# Side-chain changes in a minibinder against an HPr domain-containing protein

Our target was an HPr domain-containing protein from Eubacteriales.

Target sequence: MKTVRISLNSIDKVKSFVNELVRYSDVDFDLVSGRYVIDAKSIMGIFSLDLSKPIDLNIHADDGEMEDILSHLAPYII

Starting minibinder: SAEEEEIARRILKQFEKEIERHFSRARRLAMAGDEAGAGREFEALIKDFEEDPEAKKLSKEEQEITKRSLRLQYNLLMEVYRDYLAQ

Predicted complex (target, then binder):
Amino acid sequence: MKTVRISLNSIDKVKSFVNELVRYSDVDFDLVSGRYVIDAKSIMGIFSLDLSKPIDLNIHADDGEMEDILSHLAPYII
Amino acid sequence: SAEEEEIARRILKQFEKEIERHFSRARRLAMAGDEAGAGREFEALIKDFEEDPEAKKLSKEEQEITKRSLRLQYNLLMEVYRDYLAQ
Repeated sequence: MKTVRISLNSIDKVKSFVNELVRYSDVDFDLVSGRYVIDAKSIMGIFSLDLSKPIDLNIHADDGEMEDILSHLAPYII
Repeated sequence: SAEEEEIARRILKQFEKEIERHFSRARRLAMAGDEAGAGREFEALIKDFEEDPEAKKLSKEEQEITKRSLRLQYNLLMEVYRDYLAQ
């Protein structure tokens, strides 16, 4: 598992972020904000978080997929 | 507005289980290309919210803010899965 800090502070970012994640059907992603942990592929879950603040993303992928995931998520990583 | 977003977030958390149940069903229907089915599931969510005794305790403004947020989320869900299926 790897954790990165991301920004989802616009509706366009939320849309494109989820579009990237659904490409990885076999990978679990968690968003962590304070005490809240939600499924990062869940639009409803994302909107339950305070999106004006940075959020932690936990990526449950193998080393082989991890490099590809991180390259596609680079626009959101801060 | 930031105030409306905070209000919606609080209320979405209060009704989280019911809302997630409907969105899970809508998500599965959207993934299968059944947009009409996803739409009916979203409308069922709105009806269930409007009829919920705890939701009726909210102000009219709070209810409308919540429904606008749910509509926005549903529209994003449909956009994501239309894009996914077009690939």

Every structure here, and every effect of a sequence change, was inferred from computed predictions rather than measured.

## E79I

What was modeled in this case was E79I, and it appeared to impair binding severely relative to the starting design, our current lead. On binder helix 4, E79 had packed against the target's K15 and formed a salt bridge with it. With isoleucine, the binder could not be placed reliably, plausibly because that charge pairing was gone.

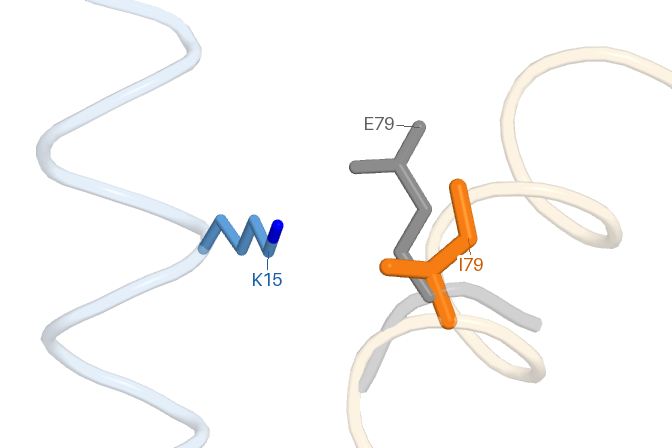
E79I near target K15, with the old side chain in gray, the new one in orange and the target in blue. Here and below, any dashes link polar atoms that lie close in one sampled model; some don't hold up in repeat predictions, and the text doesn't count them.

## L12D

The predicted consequence of L12D was greatly weakened binding. L12, on binder helix 1, had only grazed the target's F47, yet aspartate left no dependable complex. A charge may be costly so near a hydrophobic surface.

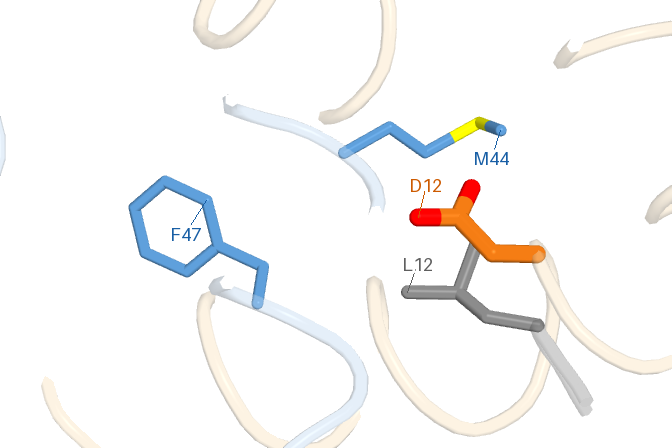
L12D with target M44 and F47.

## D83Y

So, D83Y versus the current lead: the variant was predicted to bind far more weakly. D83, on helix 4, had made a salt bridge with target K15 and a hydrogen bond to target N19. Tyrosine left the docking uncertain, presumably because a bulky neutral ring could not replace that carboxylate.

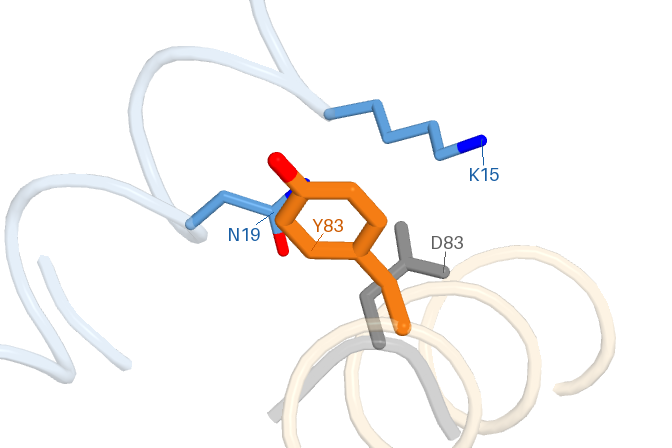
D83Y laid onto the earlier design's pose, with target K15 and N19.

## E79K

E79K went down as probably a much worse binder in the predictions. No convincing complex emerged. Where glutamate had attracted the target's K15, lysine would be expected to repel it.

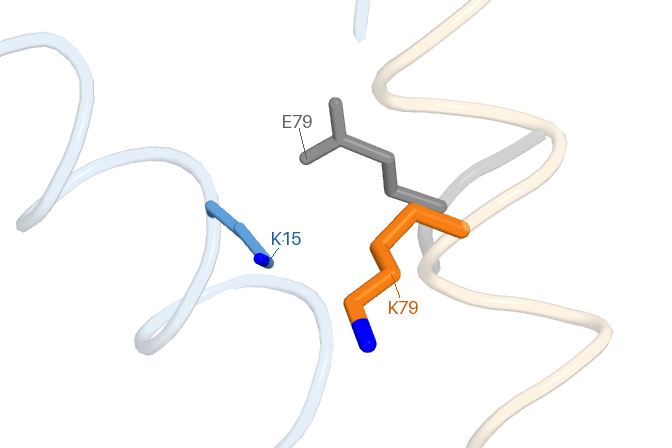
E79K with target K15.

## L72W

What L72W did, basically, was sharply reduce predicted binding. L72, on helix 4, had rested against target I11 and F47, while the tryptophan design found no settled position. Tryptophan is hydrophobic too, so size or shape was the likelier problem.

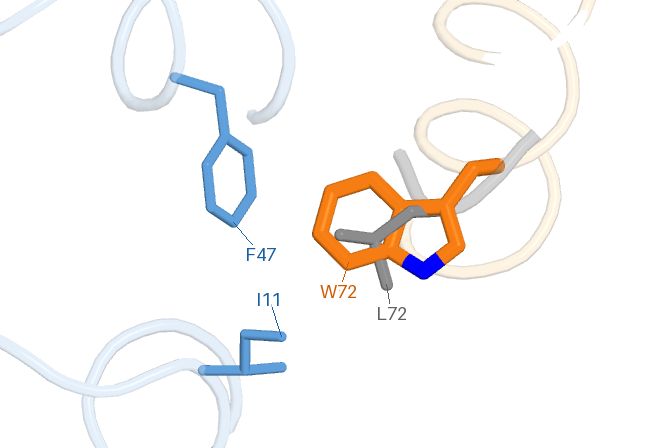
L72W with target I11 and F47.

## L76D

Modeled here was L76D, and it appeared to impair binding badly. L76, on helix 4, had nestled among target I11, I43 and F47. Aspartate gave no trustworthy arrangement, probably because burying a charge there means stripping away its water for nothing in return.

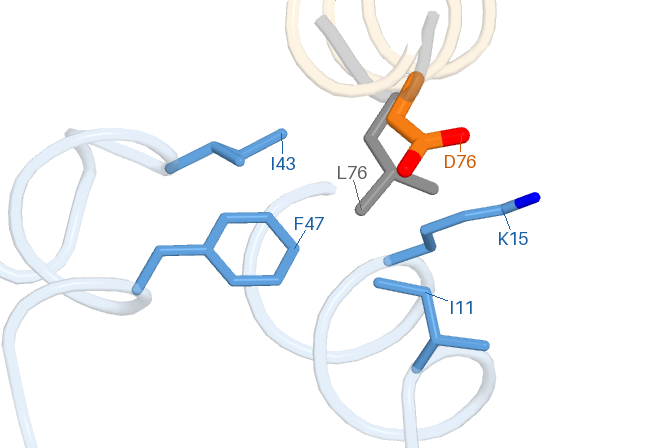
L76D with target I11, K15, I43 and F47.

## D83K

The computed consequence of D83K was much weaker binding. Aspartate had engaged target K15 and N19; with lysine, the binder's placement was unresolved. As with tyrosine, losing the acid may have sufficed, with repulsion from K15 perhaps adding to it.

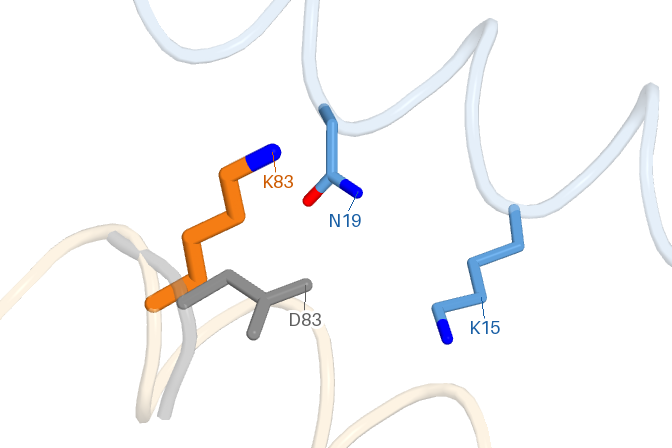
D83K with target K15 and N19.

## R9Y

So, R9Y against the current lead: predicted binding was far weaker. R9, on helix 1, had lain along target S48, L49 and D50, and tyrosine yielded no credible binding mode. A flexible, positive side chain probably suited the neighborhood of that acidic D50 better.

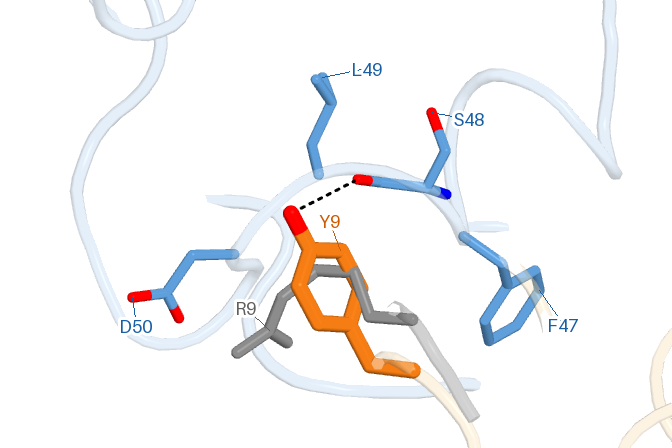
R9Y with target F47, S48, L49 and D50.

## F23I and D83H

The computed verdict on F23I with D83H was probably a far worse binder. F23, on helix 1, had covered target M44, and D83 had held target K15 and N19. The new design could not be positioned with confidence, and either change might have been responsible.

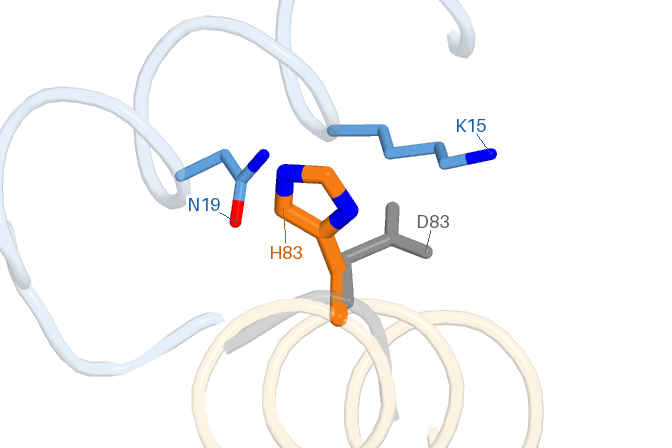
D83H with target K15 and N19.

## R27Q and E79W

What R27Q and E79W did together was cut predicted binding steeply. The changes removed the charges behind two salt bridges, from R27 on helix 1 to target D39 and from E79 to target K15. No reliable complex remained, and we cannot apportion the blame.

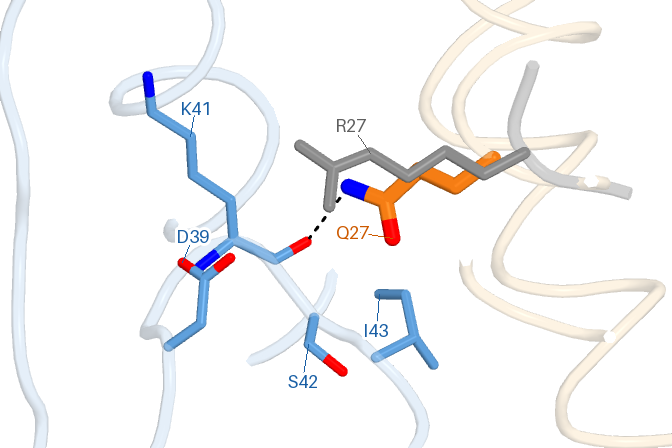
R27Q with target D39, K41, S42 and I43.

## Y74H

Next to be modeled was Y74H, and it appeared to enhance binding greatly. Neither tyrosine nor histidine at this helix 4 position kept steady contact with the target. Over on helix 1, though, L12 now packed against target F47, and K13 lay against target S48 and hydrogen-bonded to its backbone. Perhaps the helices settled differently, but the contacts did not show how. This design became the current lead, and H74 was carried forward.

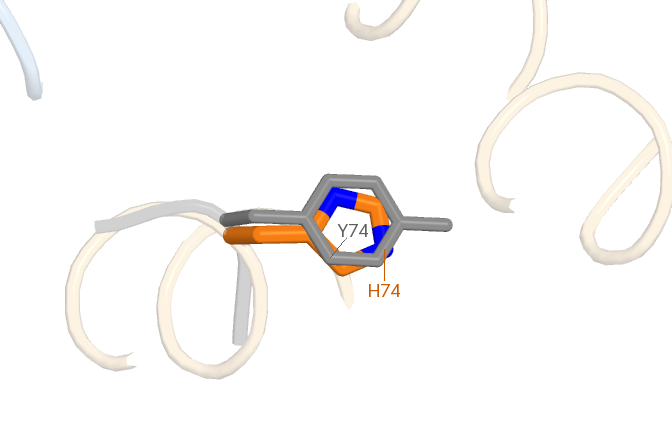
Y74H, with no target residue close enough to be drawn.

## L12Y and Q73M

The predicted consequence of L12Y with Q73M was greatly weakened binding. Y12 still touched target F47, and M73, on helix 4, kept glutamine's contacts with target I43 and F47 while adding M44. However, binder L72 lost its hold on F47. Crowding around that ring is one possible reading, though neither change was tested alone.

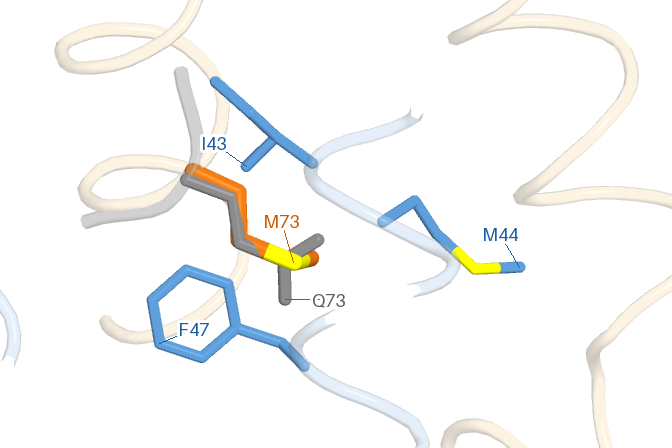
Q73M with target I43, M44 and F47.

## E79Y

So, E79Y versus the current lead: the variant was expected to bind far more weakly. Its position on the target was indeterminate. Like every other replacement for E79, tyrosine lacked the negative charge to pair with target K15, which suggests a common cause.

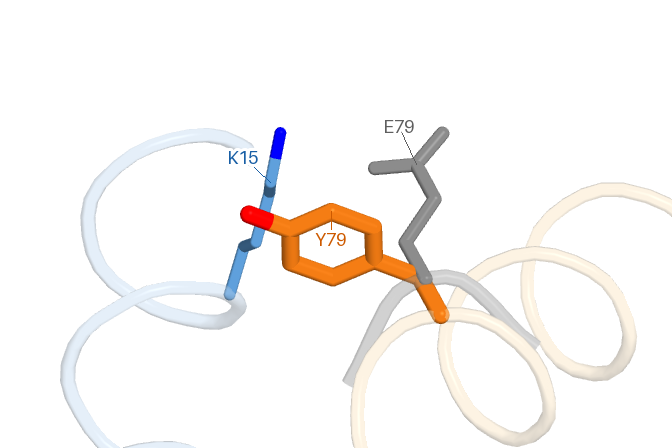
E79Y with target K15.

## L72V and L77Y

L72V with L77Y was marked by the predictions as probably a much worse binder. On helix 4, L72 had contacted target I11 and F47, and L77 had contacted target I43. No clear docking survived. Valine may have been too short, tyrosine too bulky, or both.

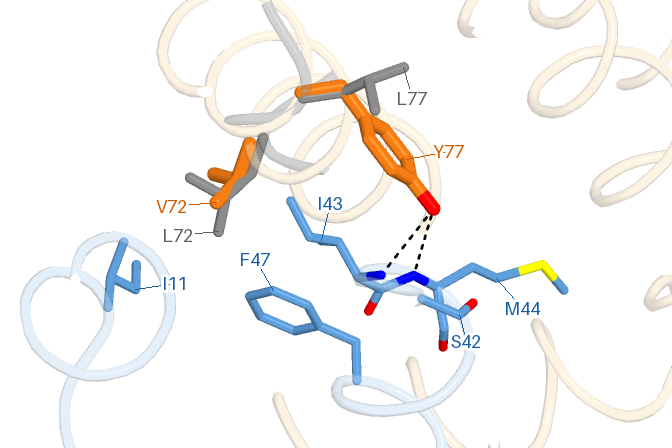
L77Y and L72V with target I11, S42, I43, M44 and F47.

## Y81F

What Y81F did, basically, was reduce predicted binding by a wide margin. Both rings, on helix 4, leaned on target V22. The losses were on helix 1: L12 left target F47, and K13 lost its packing against target Y36 and its hydrogen bond to the target's S48 backbone. The missing hydroxyl may therefore have mattered indirectly.

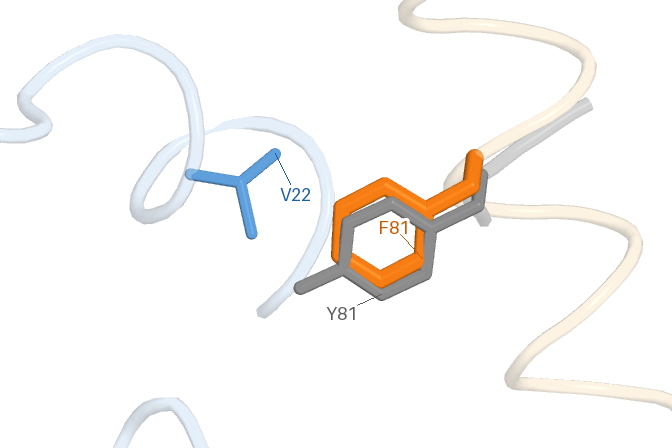
Y81F with target V22.

## K13Q

The change modeled here was K13Q, and it appeared to enhance binding. On helix 1, glutamine kept lysine's packing against target Y36 and its hydrogen bond to the target's S48 backbone, but gave up the Y36 hydrogen bond and the S48 packing. Meanwhile, binder R9 gained a salt bridge with target D50, perhaps helped by the removal of a neighboring positive charge. Q13 joined H74 in the current lead.

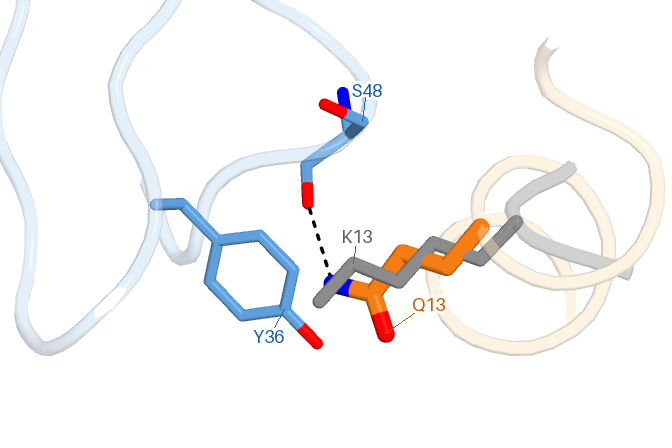
K13Q with target Y36 and S48.

## F23M and V80T

The computed consequence of F23M with V80T was weakened binding. M23 still met target M44, although binder E20 no longer did. On helix 4, V80 had packed against target V18, N19 and V22; threonine kept V22 and hydrogen-bonded to N19, but lost V18. The new bond may not have repaid the lost packing, but the two changes could not be separated.

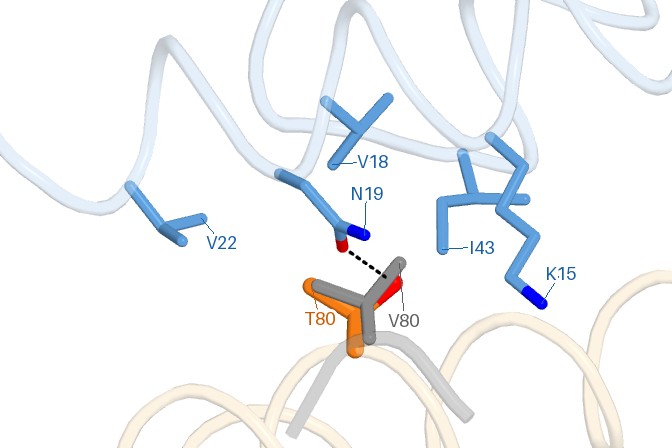
V80T with target K15, V18, N19, V22 and I43.

## I19W

So, I19W against the current lead: the variant was predicted to bind more weakly. I19, on helix 1, had sat against target M44, which tryptophan merely brushed. Binder R27 gained a hydrogen bond to the target's K41 backbone, and D83 regained its salt bridge with target K15, but these apparently did not offset a poorer fit at M44.

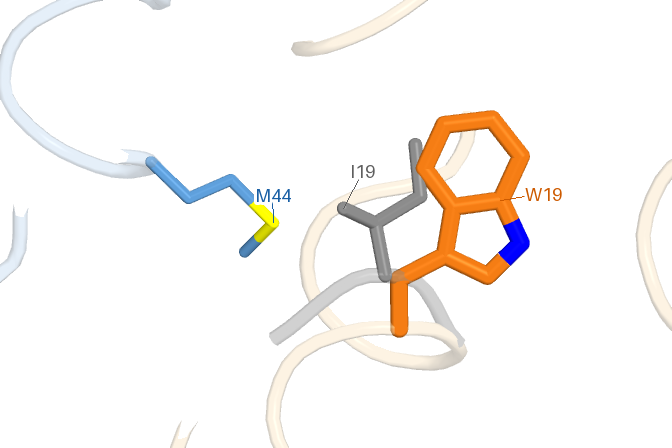
I19W with target M44.

## E16Y and L72M

E16Y with L72M went down as probably a better binder in the predictions. On helix 1, E16 had touched only target M44, whereas tyrosine spread across I38, M44, G45 and S48. M72 preserved leucine's contacts with target I11 and F47, while binder L77 lost target I43. An aromatic ring plausibly suited that uncharged patch better than an acid, though neither change can take sole credit. Both were kept.

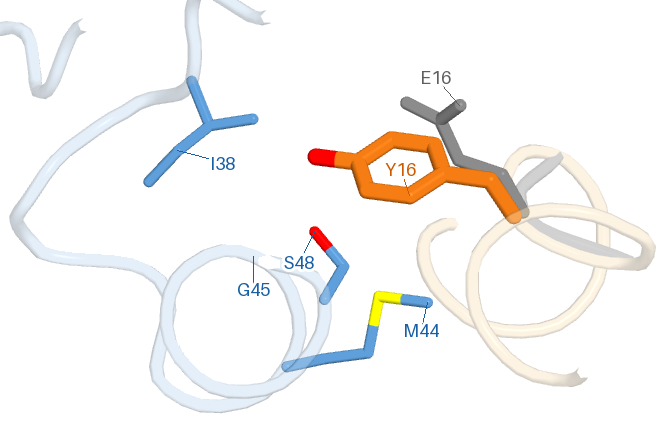
E16Y with target I38, M44, G45 and S48.

## Y74H, K13Q, E16Y and L72M together

The best design overall carried these four changes and was predicted to bind far better than the start, with a confidently modeled interface.

Its sequence: SAEEEEIARRILQQFYKEIERHFSRARRLAMAGDEAGAGREFEALIKDFEEDPEAKKLSKEEQEITKRSLRMQHNLLMEVYRDYLAQ

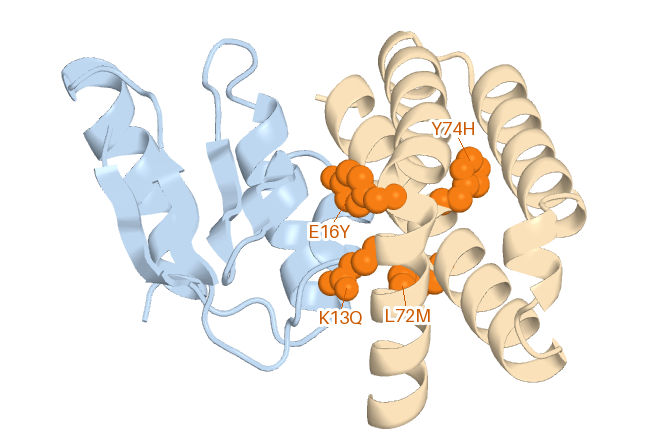
The whole final complex, with the target pale blue, the binder pale orange and the side chains that differ from the start as orange spheres.

So what did this target want? The predictions favored a largely hydrophobic center built from two binder helices. On helix 4, M72, Q73 and L76 together covered target I11, I43 and F47, while V80, Y81 and Y84 gathered around target V22. Leucine or methionine served at 72. On helix 1, L12, Y16, I19 and F23 surrounded target M44, with aliphatic side chains at 12 and 19 and rings at 16 and 23.

Around that center, the predictions favored matched polar partners: binder acids at 79 and 83 facing target K15 and N19, arginines at 9 and 27 facing target D50 and D39, and glutamine at 13, which in the final complex hydrogen-bonded to both target Y36 and the S48 backbone. They also preferred histidine over tyrosine at 74 and tyrosine over phenylalanine at 81, for reasons direct contacts did not explain.

What they disfavored was aspartate at binder positions 12 or 76, tryptophan at 19 or 72, tyrosine at 9, and every tested replacement of the acids at 79 and 83.